Researcher: The target is a glutaredoxin domain-containing protein. Its site is a largely helical surface, with a hydrophobic patch bordered by acidic side chains and neighbouring strands. The binder is a nanobody.

Target sequence: MNRIKVYTKDMCQACKMAKRVLTEGGVSFDEVFVDVHNDTETVEMLRLAGFRSFPVVMLDEDFDTAISGFHPPRLKAFIETVKEEA

Starting nanobody: QVQLQESGGGLVQAGGSLRLSCAASGRVTGLSVSGWYRQAPGKEREFVATILSRGSTYYADSVKGRFTISRDNAKNTVYLQMNSLKPEDTAVYYCAAVQLDRSRISAGEPTYKLYWGQGTQVTVSS

The predicted pose of the binder on its target:
């Protein structure tokens, strides 16, 4: 499993942009596609954690530093961390 | 294999206070997120408050400034202090928590599991 995990949904431009930043940054990630209409458990988990928008990007399963929405500076920080510790 | 048990619900007059507790037991290895939802009769379940493992908190707008979530890690217990209660706060309050599920090591699946309590009734009379 990769250190970066990206929760995505259908019809999500911010999700596409986040994945592009990670790919162009040269890091691998695992994608969890969330069917927001049918996967109520995953949606409720993310909502409980305080995430209001997709994508949700996690480094090392850490909810406290997870990124909700498209946030290039925080994504680049994750990329730097993964590359420096590789 | 985590059980969540709420307590502290009851009947209170508008303007009063209650403190809810949610104790986690079973195979508790570390709750990454704990929080509260509520459901009033005829309404959908709604988010109330959450606390993350390092102490960050989030609140629904309808309770912000009146409710405080806190945690005692030694007891695996999460609290909801509810002040300035209104009749609109009448609901069943459910504890929820998220813990790492090590059996979920597939790259395309969530790594965490969500657990729910059975609920405790809060009734605020006018």
């Amino acid at each position: 499993m990769n250190r970066i995990k990206v929760y995505t949904k259908d019809m999500c431009q911010a999700c596409k942009m986040a994945k592009r930043v990670l790919t162009e940054g040269g890091v691998s990630f695992d994608e969890v596609f969330v069917d927001v209409h049918n996967d109520t458990e995953t949606v409720e988990m993310l909502r409980l954690a305080g995430f209001r928008s997709f994508p949700v990007v996690m480094l090392d399963e850490d909810f406290d530093t997870a990124i909700s929405g498209f946030h290039p500076p925080r994504l680049k920080a994750f990329i730097e961390t993964v590359k420096e510790e590789a | 294999q985590v059980q969540l048990q709420e307590s502290g619900g009851g009947l209170v007059q508008a303007g009063g206070s209650l403190r809810l507790s949610c104790a986690a037991s079973g195979r508790v290895t570390g709750l990454s997120v704990s929080g509260w939802y509520r459901q009033a009769p005829g309404k959908e379940r709604e988010f109330v408050a959450t606390i993350l493992s390092r102490g960050s908190t989030y609140y629904a707008d309808s309770v912000k400034g009146r409710f405080t979530i806190s945690r005692d890690n030694a007891k695996n217990t999460v609290y909801l202090q509810m002040n300035s209660l209104k009749p609109e706060d009448t609901a069943v309050y459910y504890c929820a928590a998220v813990q790492l599920d090590r059996s979920r090591i597939s790259a395309g699946e969530p790594t965490y599991k969500l657990y729910w309590g059975q609920g405790t009734q809060v009734t605020v009379s006018s």

How do they fit together?

Modeller: Every structure and every change in binding here comes from computation, not measurement. Numbering runs sequentially along each chain, without an antibody scheme.

The target's M45, L48, A49 and F63 form the hydrophobic patch, covered by binder residues including V33 in CDR1, T50 in CDR2, and A96, V98 and Y112 in CDR3. CDR2 also reaches the target's acidic D62 and D64, while CDR3 meets its E41, E44 and E61.

Researcher: Each step mutates the baseline, the best nanobody so far, and is compared with it. What does V33W do?

Modeller: It is predicted to bind far worse. Valine nestles against target L48, A49 and F63, whereas the tryptophan variant cannot be placed reliably on the target. Its large ring probably has no room there.

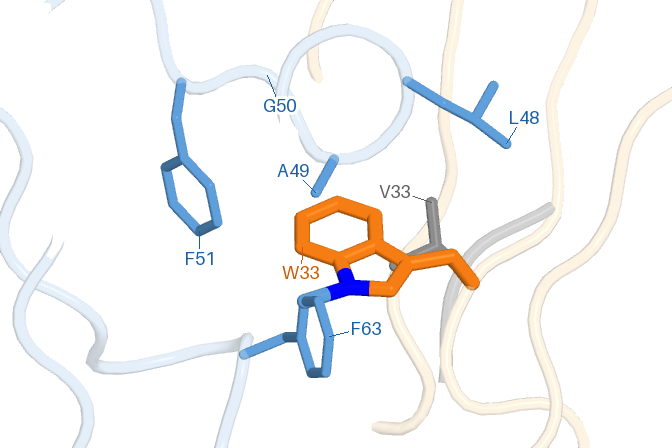
V33W beside target L48, A49 and F63, with the old side chain gray, the new one orange and target residues blue. These views use one predicted model apiece and draw its polar contacts as dashes; the text follows the consensus of the predictions, so the two can differ.

Researcher: What about I105S in CDR3?

Modeller: Predicted binding is about the same, so the baseline stays. Both side chains only graze target M1, suggesting that isoleucine's hydrophobic bulk contributes little.

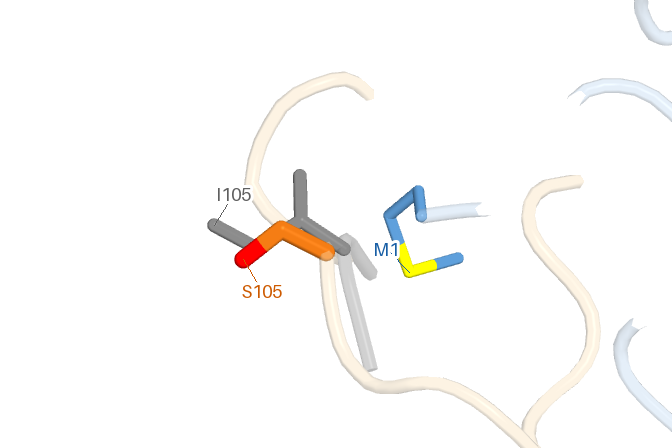
I105S near target M1.

Researcher: And Y112F+K113R, in the same loop?

Modeller: The pair outperforms the baseline in silico and is carried forward. F112 keeps tyrosine's contacts with target M45, E61 and F63 and adds M58. R113, like lysine, only brushes target E41, and binder Y37 loses a hydrogen bond to the backbone of target L48. A ring without a hydroxyl may suit these mostly nonpolar neighbours, though the two mutations cannot be credited separately.

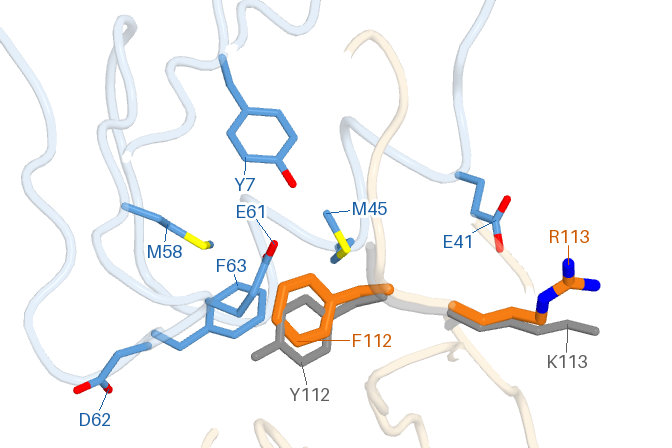
Y112F+K113R with target E41, M45, M58, E61 and F63.

Researcher: What happens with F112N?

Modeller: It is expected to be a weaker binder. Asparagine hydrogen-bonds to target Y7 and E61 and still meets M45 and F63, but loses M58. Binder P110 trades target Y7 and V32 for M1, and binder E109 loses its backbone hydrogen bond to target K5. The new polar bonds apparently cannot replace an aromatic ring's packing.

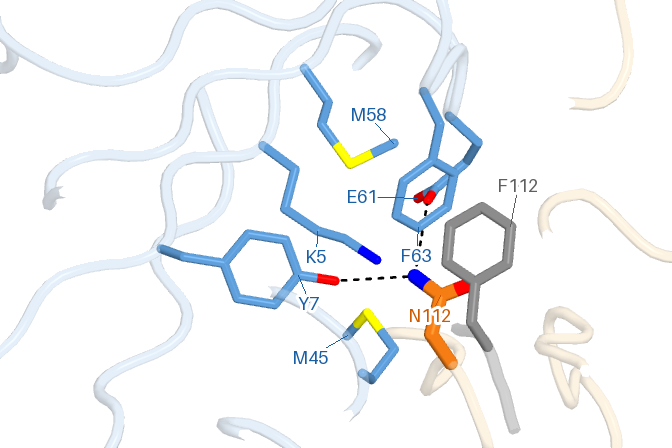
F112N among target Y7, M45, M58, E61 and F63.

Researcher: How does Y58W+P110I fare?

Modeller: It underperforms badly in silico. Binder Y58 has no stable contact in the baseline, and tryptophan merely skims target A49. Proline rests against target Y7, V32 and T42, while isoleucine keeps only T42, and the bond from binder E109 to target K5 disappears. Proline's rigid ring may shape CDR3 for this surface, although either mutation could contribute.

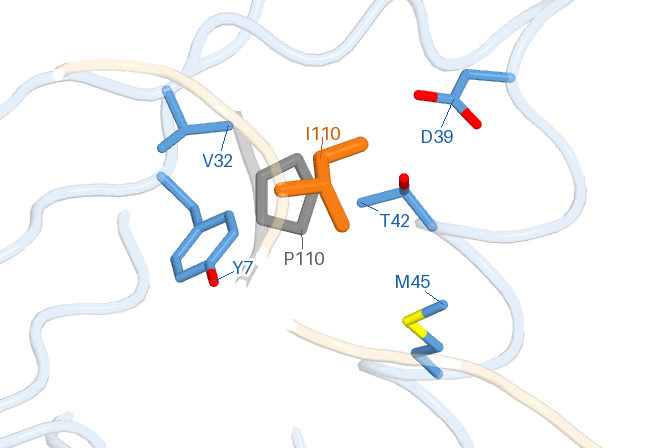
P110I with target Y7, V32 and T42.

Researcher: In CDR2, what does L52T+S53T do?

Modeller: That variant is predicted to bind much worse. In the baseline, L52 lies against target D64 and S53 hydrogen-bonds to it. T52 keeps the packing and adds a hydrogen bond, but T53 hardly reaches D64. Binder R54 gains a salt bridge to that aspartate, and binder F112 exchanges target E61 for Y7. These mixed changes do not explain so large a drop.

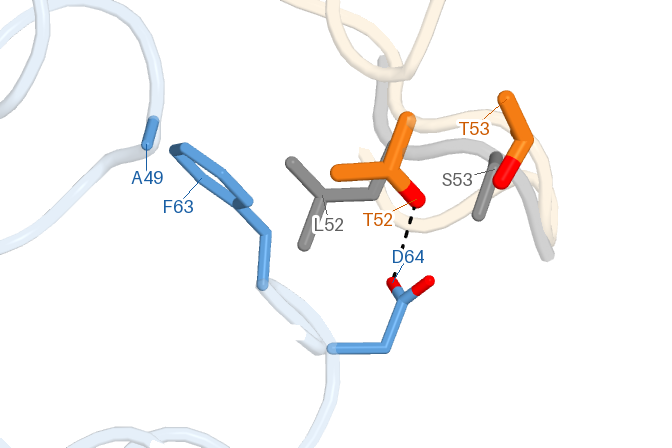
L52T+S53T beside target A49, F63 and D64.

Researcher: And T50Q+I105H?

Modeller: A far weaker binder is expected. T50 sits against target L48 and hydrogen-bonds to its backbone, whereas the longer glutamine only grazes L48, A49 and G50. Histidine loosens the contact that I105 makes with target M1 in this baseline. New contacts from binder R54 to target D64 and binder V98 to target L48 do not compensate. Losing threonine's close fit is a plausible cause, though it is not isolated.

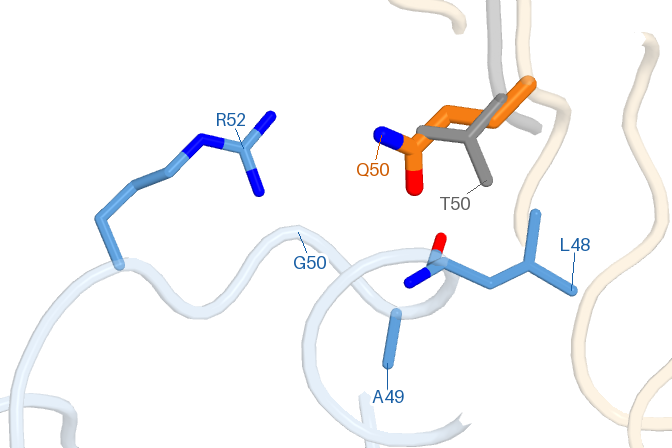
T50Q near target L48, A49 and G50.

Researcher: What comes of L114I?

Modeller: It underperforms in silico. Both isomers lie against target E41 and E44, but the backbone hydrogen bond to E41 goes, as does binder S32's contact with target F63. Binder Y37 and W116 gain contacts with target L48 and E44, respectively. Isoleucine branches closer to the main chain, which may shift the backbone out of bonding position.

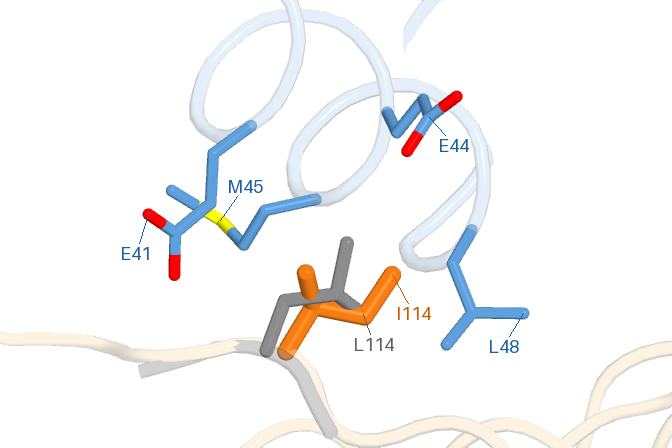
L114I beside target E41 and E44.

Researcher: How about V33L+V98L?

Modeller: The pair is predicted to bind far worse. L33 loses valine's steady hold on target L48, A49 and F63, and binder S32 also leaves F63. L98 keeps target M45 and F63 and adds L48, and contacts with target E44 and D64 appear elsewhere. Together with V33W, this suggests little room for extra bulk over the patch, though either leucine could be responsible.

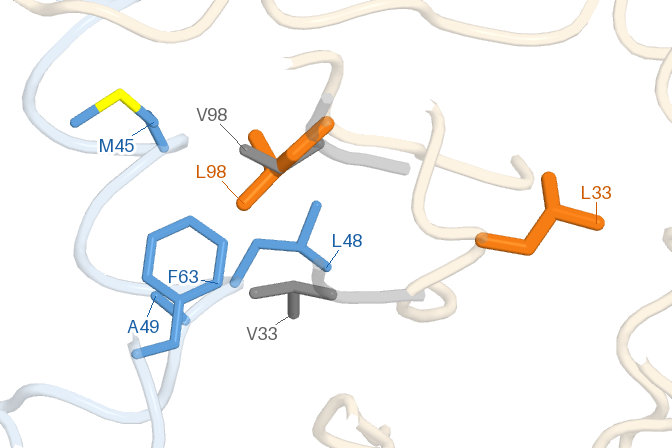
V33L+V98L with target M45, L48, A49 and F63.

Researcher: What does L100R do in CDR3?

Modeller: It is expected to be a stronger binder, and it becomes the baseline. Leucine only rests against target E61, while arginine keeps that contact and adds a salt bridge. Binder R113 also forms a salt bridge with target E41. Arginine probably suits this acidic rim because it offers both a hydrocarbon stem for packing and a positive tip.

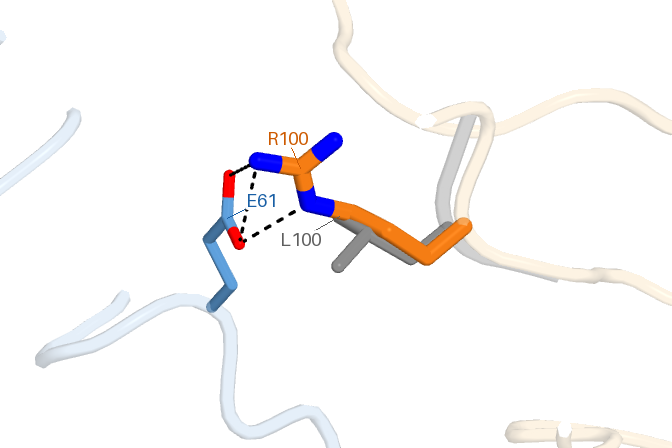
L100R beside target E61.

Researcher: And P110L?

Modeller: This one is predicted to bind worse. Leucine retains target Y7 and T42 but swaps V32 for M45. Binder F112 picks up target M58, yet binder R104 and R113 lose salt bridges to target E41. Changes that far along the loop fit the idea that proline sets its shape.

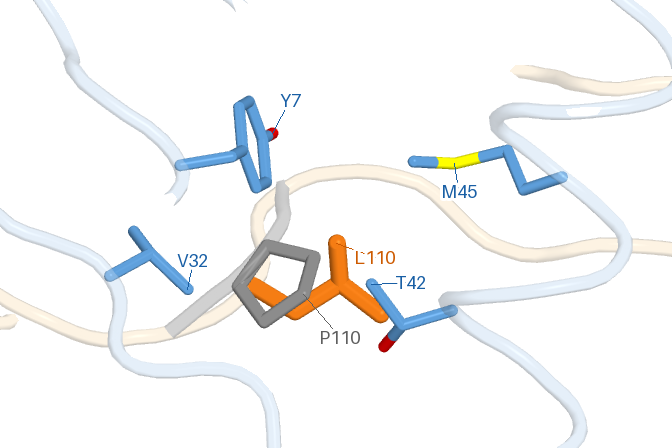
P110L among target Y7, V32, T42 and M45.

Researcher: What is the result of S106R+T111V?

Modeller: It outperforms the baseline in silico, so both mutations are kept. S106 brushes target M1 and K5, and arginine brushes only M1. T111 lies against target M1 and hydrogen-bonds to E61, while valine just skims both. Binder F112 regains target M58, but binder Y37, E109 and P110 lose contacts with target E44, K5 and Y7, respectively. The contacts offer no clear reason for the gain.

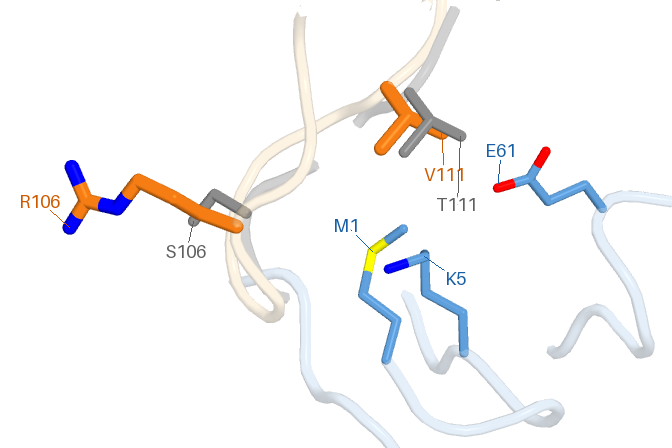
S106R+T111V with target M1, K5 and E61.

Researcher: How does V98L+R113K compare?

Modeller: It is expected to be a much weaker binder. L98 again adds target L48 to M45 and F63, while lysine loses arginine's salt bridge to target E41. Binder R100 leaves target E61 and binder F112 leaves target M58, although the loop gains contacts with target K5, Y7 and T42. Crowding at 98 or shorter reach at 113 could each displace CDR3.

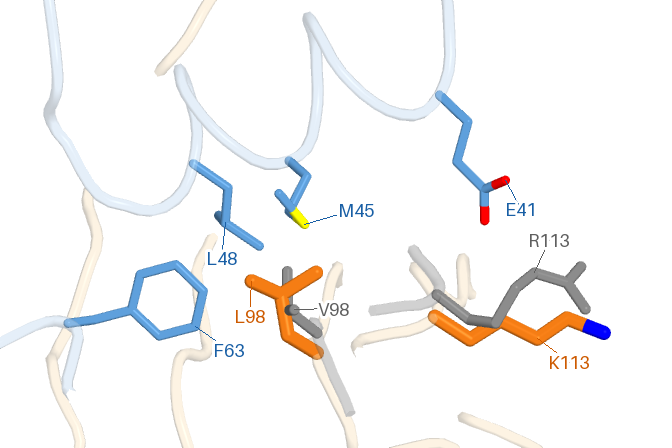
V98L+R113K with target E41, M45, L48 and F63.

Researcher: What about S53N+E109A?

Modeller: The variant underperforms in silico. Serine's hydrogen bond to target D64 gives way to one made through the binder's backbone. E109 hardly touches target V32, and alanine settles against M1 instead, while binder A107 and P110 lose target D30 and V32. The cost could lie in either loop.

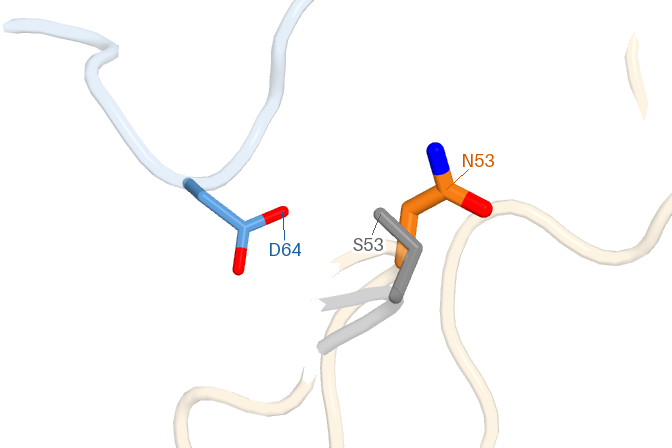
S53N beside target D64.

Researcher: And A107G?

Modeller: It is predicted to bind far worse. Alanine rests on target D30, but glycine finds no lasting partner. Binder P110 loses target V32, and binder F112 loses target M45. Binder E109 gains a salt bridge to target K5 but approaches the like-charged D30. Removing the methyl group probably costs both a contact and some of the loop's rigidity.

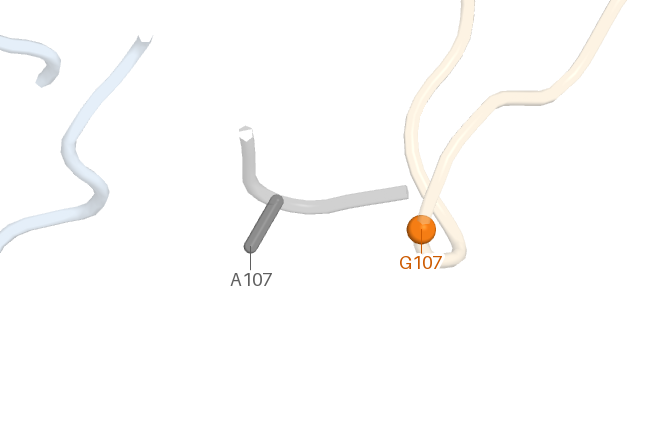
A107G, with the old binder laid onto the new pose and no target residue close enough to draw.

Researcher: What happens with R54G+R100L?

Modeller: It underperforms by a wide margin in silico. G54 keeps the backbone hydrogen bond to target D64 but loses arginine's packing there and its salt bridge to D62. L100 touches target E61 without a salt bridge, and CDR3 also loses its bridge to target E41 and its packing against D30 and V32. The earlier L100R step suggests that reversing it explains part of the loss, leaving the share of R54G uncertain.

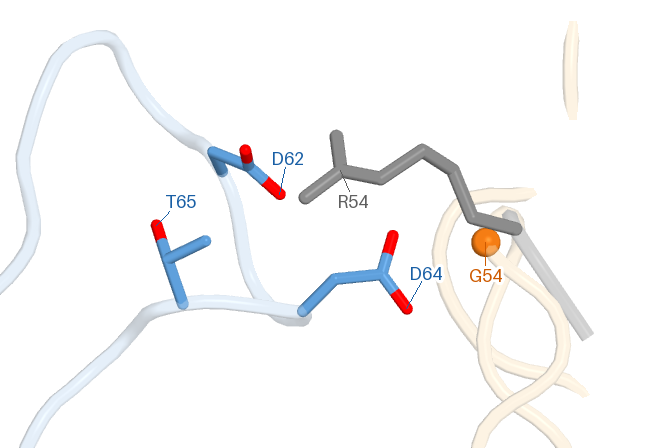
R54G near target D62, D64 and T65.

Researcher: How does S32R+A96R fare?

Modeller: A far weaker binder is expected. In the baseline, S32 touches target F63 and A96 touches target L48. With both arginines, no trustworthy arrangement of the complex emerges. Long, charged side chains are probably hard to accommodate against this hydrophobic patch.

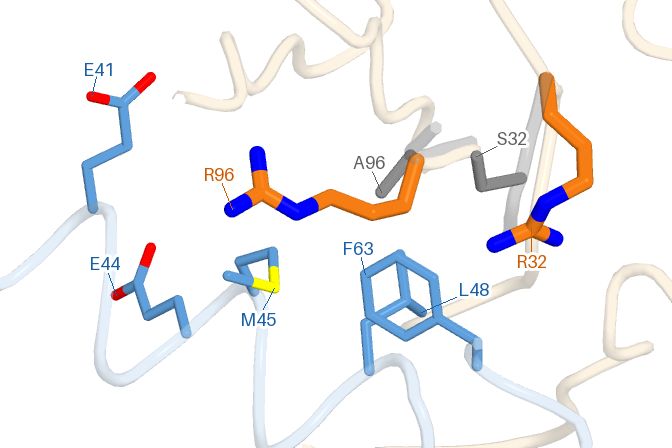
S32R+A96R laid onto the earlier design's pose, with target E41, E44, M45, L48 and F63.

Researcher: And R54N+E109D?

Modeller: That pair is predicted to bind much worse. Asparagine still lies against target D64, but loses the backbone hydrogen bond there and the salt bridge to D62. D109, like glutamate, makes only glancing contact. Binder S32 loses target F63, while binder Y37 and V111 gain target E44 and E61. Both steps that remove R54 point to its charge mattering, though neither changes it alone.

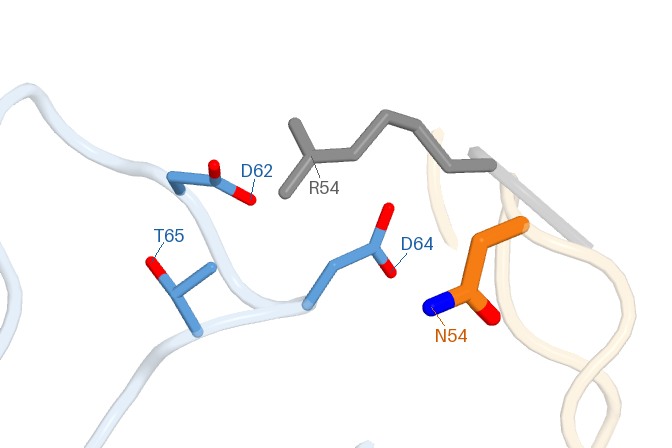
R54N near target D62, D64 and T65.

Researcher: What does A107L do?

Modeller: It underperforms in silico. Despite its size, leucine only grazes target D30, where alanine sits closely, and binder F112 loses target M58. Considering glycine too, a methyl group seems the best fit of those tried.

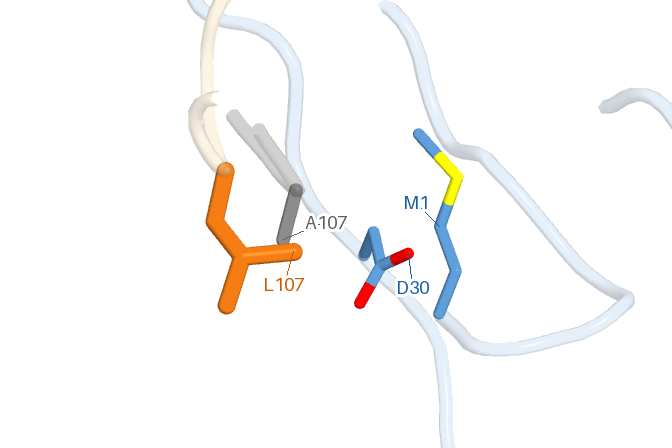
A107L with target M1 and D30.

Researcher: Which design comes out best overall?

Modeller: The nanobody carrying L100R+S106R+T111V+Y112F+K113R. It is predicted to bind far better than the starting design, and its interface is modelled with confidence.

Final sequence: QVQLQESGGGLVQAGGSLRLSCAASGRVTGLSVSGWYRQAPGKEREFVATILSRGSTYYADSVKGRFTISRDNAKNTVYLQMNSLKPEDTAVYYCAAVQRDRSRIRAGEPVFRLYWGQGTQVTVSS

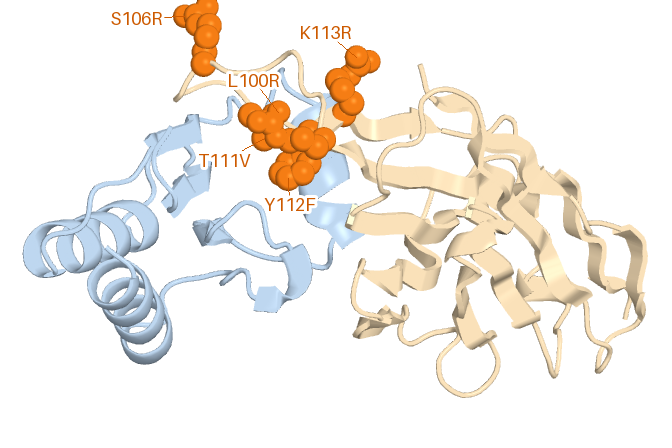
The final complex, with the target pale blue, the binder pale orange and side chains that differ from the start as orange spheres.

Researcher: So what does this target want from a binder?

Modeller: The predictions favor compact side chains over the target's M45, L48, A49 and F63, supplied by binder S32, V33, T50, A96 and V98. Beside them, phenylalanine at binder position 112 reaches target M58.

Around the acidic rim they favor arginine: binder R54 pairs with target D62, R100 with target E61, and R113 with target E41. Binder L52 and S53 hold target D64, and binder L114 lies along target E41 and E44. In CDR3, a small A107 and a rigid P110 appear to keep the loop against target D30 and V32.

They disfavor added bulk or charge over the hydrophobic patch, a small polar residue at 112, removal of the rim arginines, and replacements at 107, 110 or 114 that may reshape CDR3.